# A minibinder against a Flavobacteriales XRE family regulator

A tyrosine on one helix of the target stood out at this site, since the starting minibinder met it with both hydrophobic side chains and backbone hydrogen bonds. The target was an XRE family transcriptional regulator from Flavobacteriales, possibly a single domain of it. All structures and outcomes here were computed by a model, and none was measured in a laboratory.

Target sequence: MERIKINIEKLKKETHSANDYLDEKYGKQGTAEREEFTKKALAFYYGELIKEKRKEKNLTQQQLADQIGKERAYIAKIEQGKTDLQISNFVQIINALGLTLQIA

Starting binder: DPLPFKKYIKRVYIVKVDGKLFFFLFGEFVDDDGEDALLILIFELKNGKLEFIDALYLRPPGDVTLDDIDSFFDDDDEFVELEEDD

That tyrosine was Tyr45. The binder also contacted neighbouring helices and both ends of the target chain. Each round edited the working design, the best so far, and was compared with it. Edited residues belong to the binder, and the partners they touch belong to the target.

## The aromatic helices and the edges of the site

Round 1 combined L3P and F79I, in loops where Leu3 had rested on Phe37, Lys40 and Phe44, and Phe79 on Ile4. Predicted binding was essentially unchanged, and the edits were dropped. Pro3 kept only Phe44 and Ile79 had no steady partner, suggesting that the lost contacts mattered little.

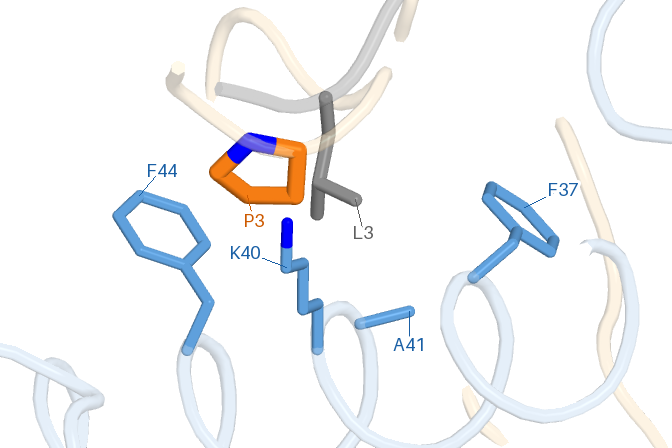
L3P beside target Phe37, Lys40, Ala41 and Phe44, with the old side chain gray, the new one orange and target residues blue. In every panel, a dashed line is a polar contact in that particular model; the description keeps to bonds found in a majority of the models.

In round 2, E84V replaced a glutamate that lay against Leu99 from the binder's last strand. The edit was predicted to strengthen binding and entered the working design. Val84 had no steady partner, so contacts did not explain the gain, although valine generally suits strands.

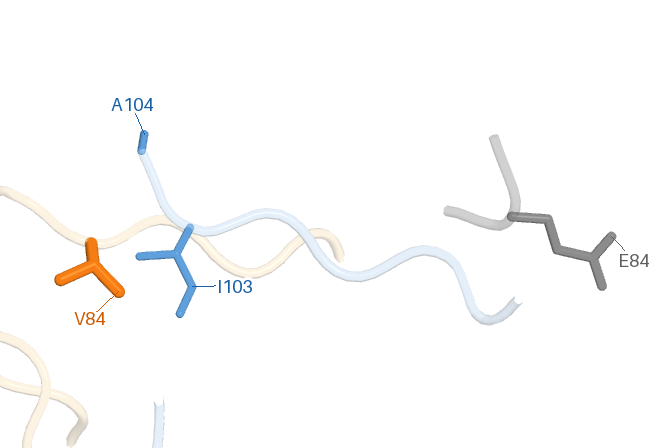
E84V near target Ile103 and Ala104, with the old binder laid onto the new pose.

Round 3 made K10Q, F29D and L82S. Lys10 had touched Tyr45 and formed a salt bridge with Glu48, Phe29 had touched Tyr21, and Leu82 had touched Leu101. The variant was far less likely to bind, by the model, and was discarded. With no reliable pose to inspect, no single edit could be blamed.

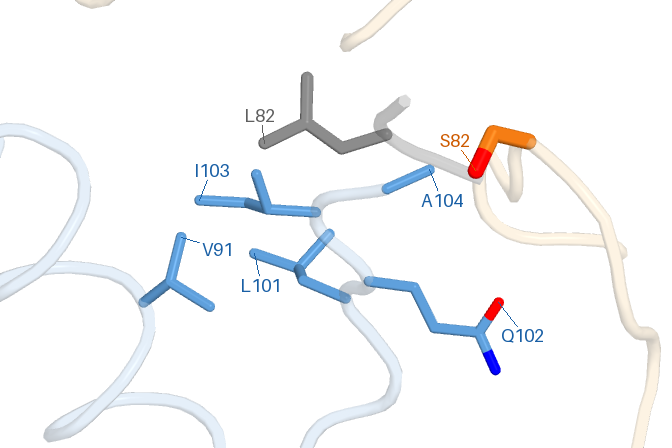
L82S near target Val91 and Leu101 through Ala104, with the variant laid onto the earlier pose.

Round 4 tried E83I, where the strand glutamate had only grazed Gln102. This was computed to be unfavorable and was not kept. Ile83 found no steady partner, and amid other shifts the binder's Phe5 and Gly27 lost Tyr45. The new hydrophobic group apparently went unused.

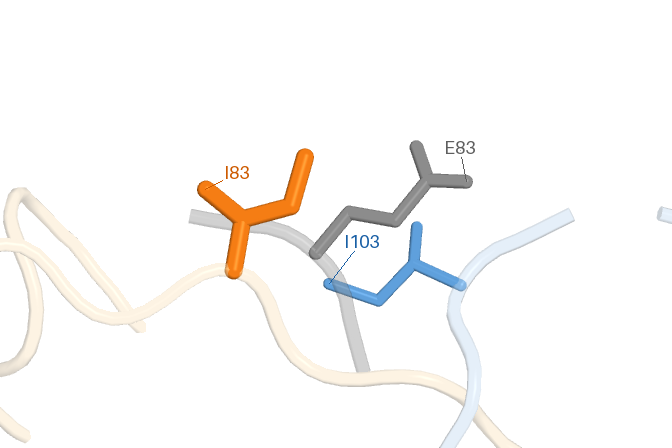
E83I near target Ile103, with the old binder laid onto the new pose.

## The central strands and their flanking loops

Round 5 introduced V12L, F29Y and F52E at strand positions that had touched Tyr45, Tyr21 and Gln29, respectively. The result was expected to be a stronger binder and became the working design. Leu12 stayed on Tyr45. Tyr29 packed against Tyr21, Tyr26 and Phe37 and hydrogen-bonded to Tyr21, Lys25 and Tyr26, while Glu52 added a backbone hydrogen bond with Gln29 and a salt bridge to Arg34. Both new polar groups plausibly suited their surroundings, but credit could not be divided among the edits.

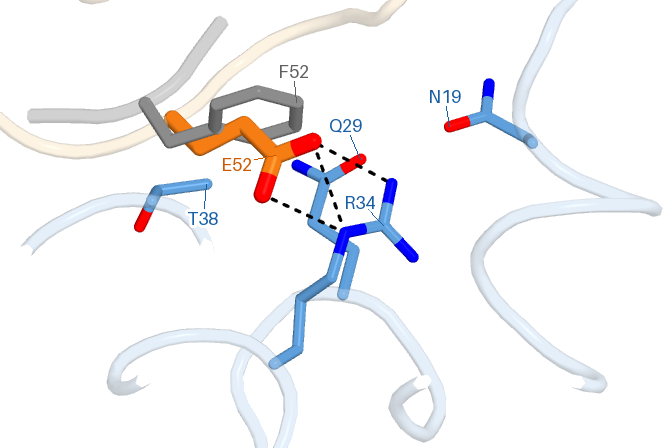
F52E among target Asn19, Gln29, Arg34 and Thr38.

Round 6 paired L3P with K16R; Leu3 had been touching Phe44, and Lys16 nothing consistently. The pair was predicted to weaken binding and was set aside. Pro3 retained Phe44 and Arg16 reached Ile103, but the binder's Pro4 lost Lys40 and Ala41. Either edit could have been responsible.

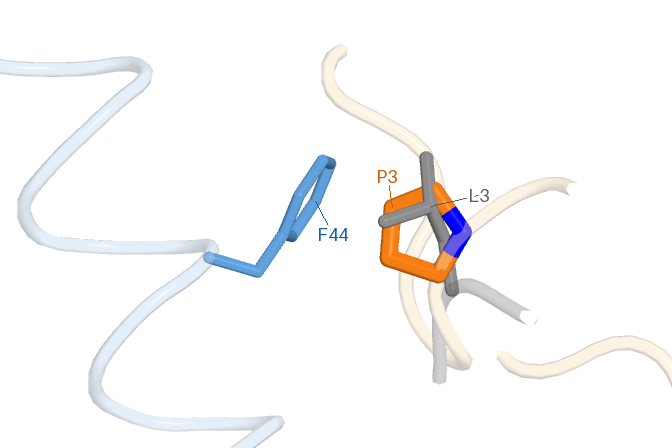
L3P beside target Phe44.

In round 7, K10Q and I14V altered the first strand, where Lys10 had lain against Glu48 and Ile14 against Leu101. By the model, this variant was more likely to bind, and both edits were carried forward. Gln10 settled on Phe44 and Tyr45, while Val14 kept Leu101, added Ile103 and made a backbone hydrogen bond with Ala104. The smaller side chain may have let the target's tail approach, though neither edit was tested alone.

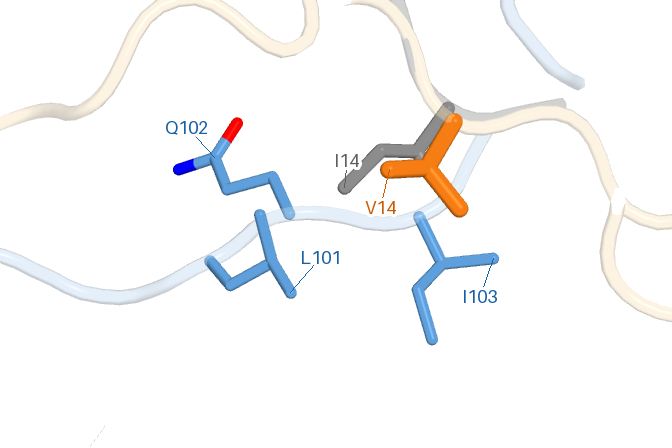
I14V beside target Leu101, Gln102 and Ile103.

Round 8 made Y29D, replacing the ring that packed among Tyr21, Tyr26 and Phe37 and hydrogen-bonded to Lys25 and Tyr26. A weaker binder was expected, so tyrosine stayed. Asp29 managed only a hydrogen bond to Tyr21. This aromatic cluster probably needed a ring, a requirement that may also have contributed to round 3.

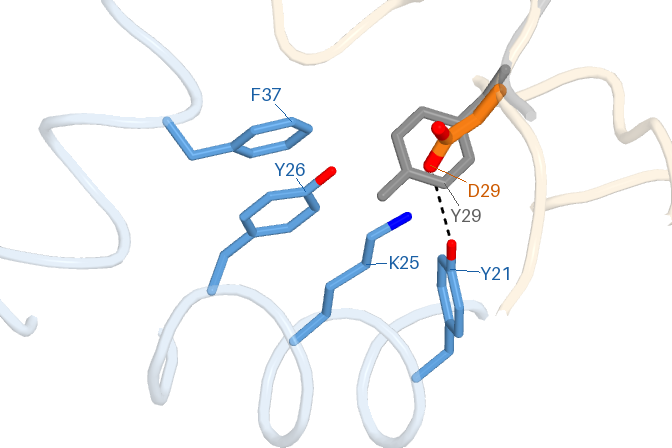
Y29D among target Tyr21, Lys25, Tyr26 and Phe37.

Round 9 combined Q10V and A55Q. Gln10 had covered Phe44 and Tyr45, and Ala55 had shared a backbone hydrogen bond with Ala18. The combination was computed to be highly unfavorable and was rejected. No trustworthy pose emerged; crowding near Ala18 and lost reach toward the aromatic pair were both possible causes.

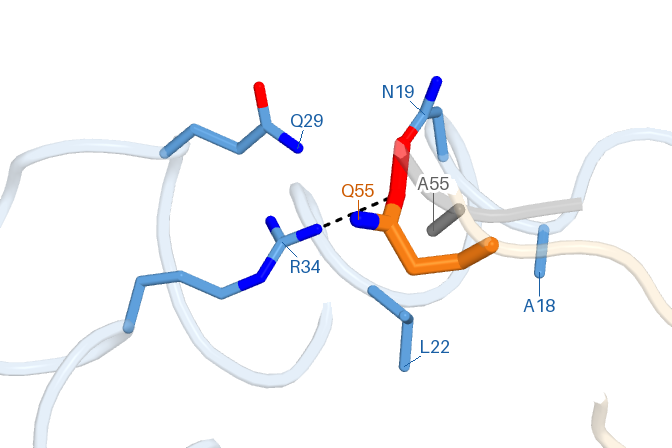
A55Q near target Ala18, Asn19, Leu22, Gln29 and Arg34.

K49R, in round 10, changed a strand lysine with no steady partner. The model found binding about as likely as before, and lysine was retained. Arg49 formed a salt bridge with the target's Asp84 and touched Gln86, perhaps gaining little because exposed charges are already well solvated.

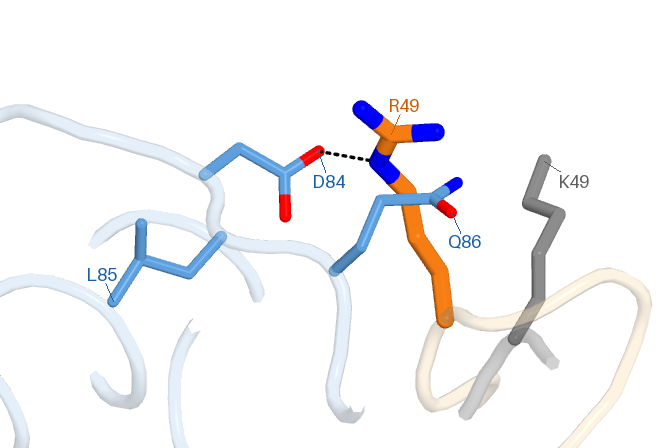
K49R beside target Asp84, Leu85 and Gln86.

## The target's C-terminal region and the rim

Round 11 brought together L41K, D54E and L82I. Leu41 had packed against Phe37, Asp54 had hydrogen-bonded to Asn19, and Leu82 had contacted Ile94 and Leu101. Binding was predicted to weaken sharply, and the edits were abandoned. The model gave no dependable pose. Burying lysine against Phe37 was a plausible cost, but it was not isolated.

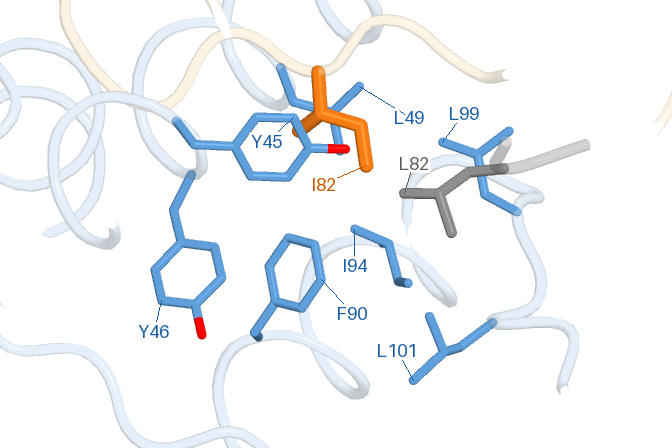
L82I near target Tyr45, Tyr46, Leu49, Phe90, Ile94, Leu99 and Leu101, with the variant laid onto the earlier pose.

Round 12 returned to E83I, with Glu83 now brushing Thr100 and Gln102. The variant was less likely to bind, by the model, and was not adopted. Ile83 again lacked a steady partner, suggesting that it could not reach a hydrophobic surface in this arrangement.

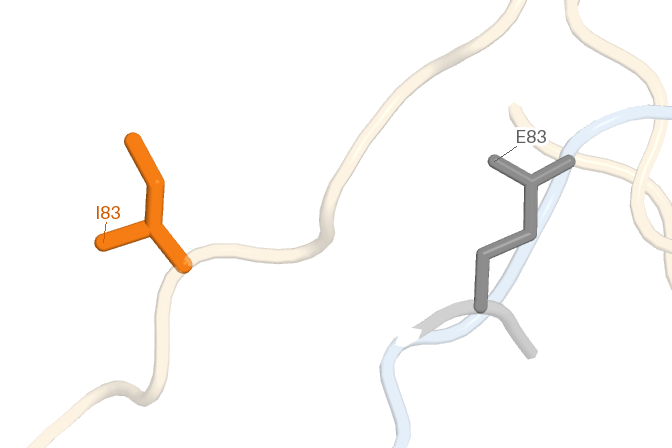
E83I, with the old binder laid onto the new pose and no target residue close enough to draw.

In round 13, K7M replaced a loop lysine that touched Glu48 and sat near the like-charged Lys51, while L82F replaced the leucine on Ile94 and Leu101. The pair was expected to give a weaker binder and was dropped. Met7 contacted Ala41 and Phe44, Phe82 kept only Leu101, and the binder lost hydrogen bonds to Lys5 and Lys25. The larger ring may have fitted poorly, though its effect was not separated from that of Met7.

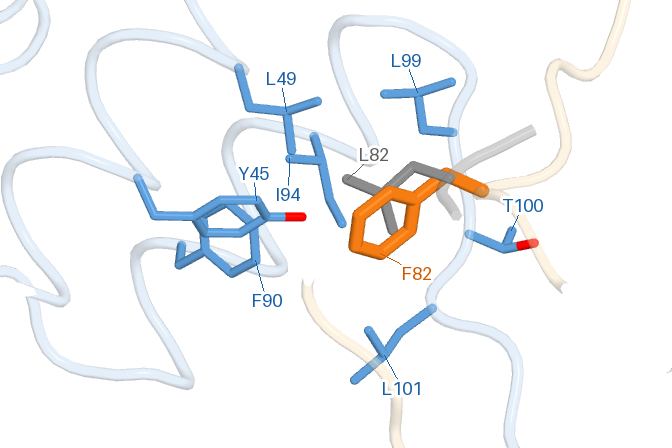
L82F among target Tyr45, Leu49, Phe90, Ile94, Leu99, Thr100 and Leu101.

Round 14 reversed a loop charge with K6D, where Lys6 had only skimmed Phe44. The edit was computed to be neutral and was not retained. Asp6 was equally peripheral, which probably explained the tolerance.

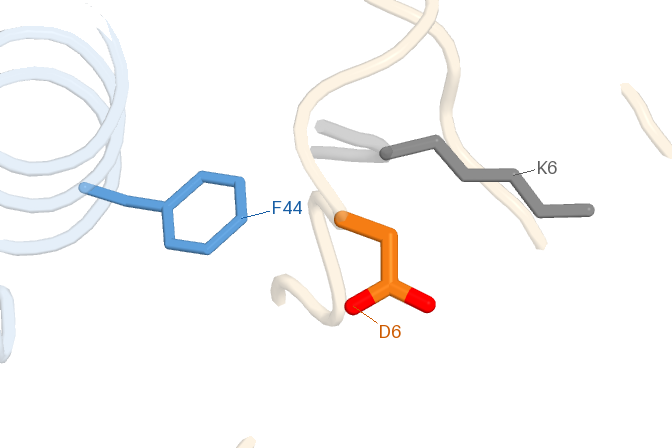
K6D near target Phe44, with the old binder laid onto the new pose.

Round 15 joined L82S with E83I. Leu82 had been on Ile94 and Leu101, and Glu83 in faint contact with Thr100 and Gln102. Together the edits were predicted to strengthen binding, and they entered the working design. Ser82 hydrogen-bonded to the Gln102 backbone through both its backbone and its side chain, while Ile83 packed among Leu49, Phe90, Ile94 and Leu99. Since E83I alone had been computed to be unfavorable, removing Leu82 probably let the strand shift and hand the hydrophobic patch to Ile83.

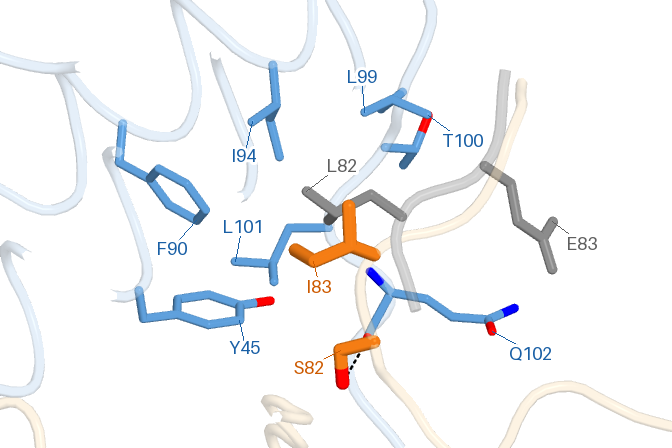
E83I and L82S near target Tyr45, Phe90, Ile94 and Leu99 through Gln102, with the old binder laid onto the new pose.

Round 16 repeated K49R, the lysine still lacking a steady partner. This time a much weaker binder was expected, and the edit was rejected. Arg49 again paired with Asp84, but amid other changes the binder's Tyr13 and Val15 lost Ala104, and its Lys7 lost Glu48. The new arrangement may have been easier to disturb, though these contacts did not clearly account for so large a drop.

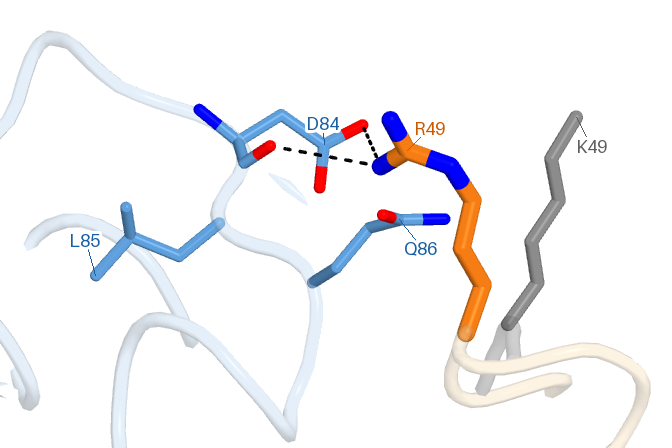
K49R with target Asp84, Leu85 and Gln86.

In round 17, L58A shortened a strand leucine that lightly touched Glu14 and Thr15. The model judged binding less likely, so leucine remained. Ala58 made similarly faint contacts, while the binder's Tyr13 lost Ile6 and Ala104 and its Phe26 lost Ile6. The effect was probably indirect, perhaps through the binder's own packing.

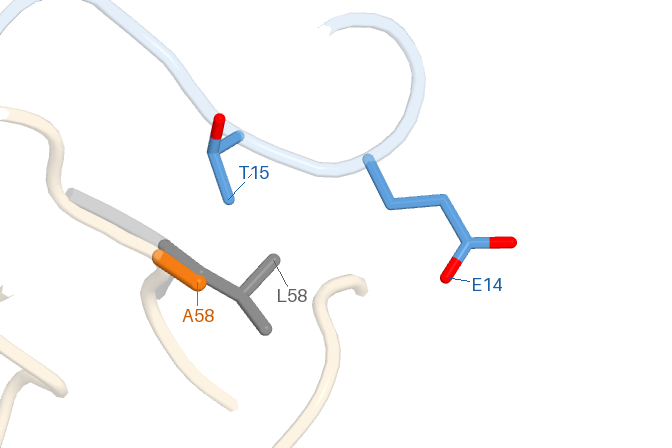
L58A beside target Glu14 and Thr15.

Round 18 combined K49R and E51K, at strand positions without steady partners. The pair was computed to be unfavorable and was discarded. Arg49 engaged Asp84 by a salt bridge and a backbone hydrogen bond and touched Gln86, whereas Lys51 found no partner. The binder's Tyr13 and Val15 again lost Ala104, which may have outweighed the local gains.

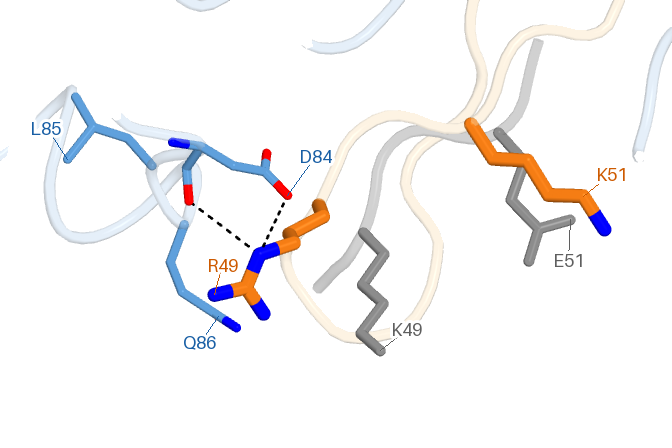
K49R and E51K near target Asp84, Leu85 and Gln86.

## The interface as a whole

The best design came from round 15 and carried K10Q, V12L, I14V, F29Y, F52E, L82S, E83I and E84V. It had a confidently modelled interface and was predicted to bind far more strongly than the starting design.

Final binder: DPLPFKKYIQRLYVVKVDGKLFFFLFGEYVDDDGEDALLILIFELKNGKLEEIDALYLRPPGDVTLDDIDSFFDDDDEFVESIVDD

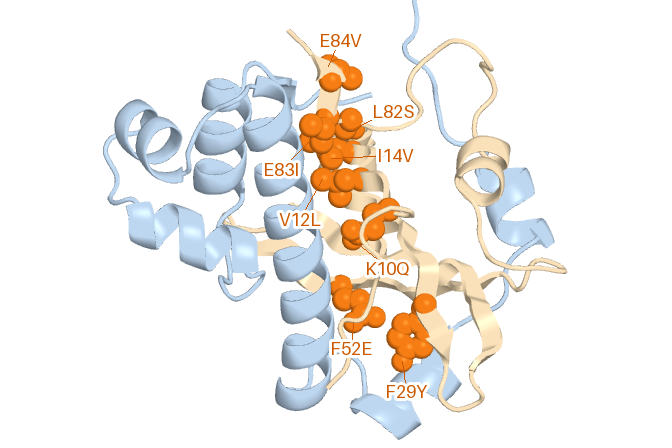
The final complex, with the target pale blue, the binder pale orange and side chains that differ from the start as orange spheres.

The predictions favored covering the target's aromatic helices with uncharged side chains: binder Gln10, Leu12 and Leu25 at Tyr45, Leu41 at Phe37, and above all Tyr29, whose ring and hydroxyl suited Tyr21, Lys25 and Tyr26. Near the target's C terminus, they favored small hydrophobic Val14 at Ile103 and hydrogen-bonding Ser82 together with Ile83, which filled the patch around Phe90 and Ile94. Valine was preferred to glutamate at binder position 84. Acidic Glu52 opposite Arg34 also belonged to a favored combination, and backbone hydrogen bonds held the target near His16, Ala18 and both chain ends.

The predictions argued against aspartate at binder position 29, isoleucine at 83 while Leu82 remained, and trimming Leu58. Arg49 was never favored despite its salt bridge. Lysine at 41 and glutamine at 55 warranted caution, although each was tried only alongside other edits.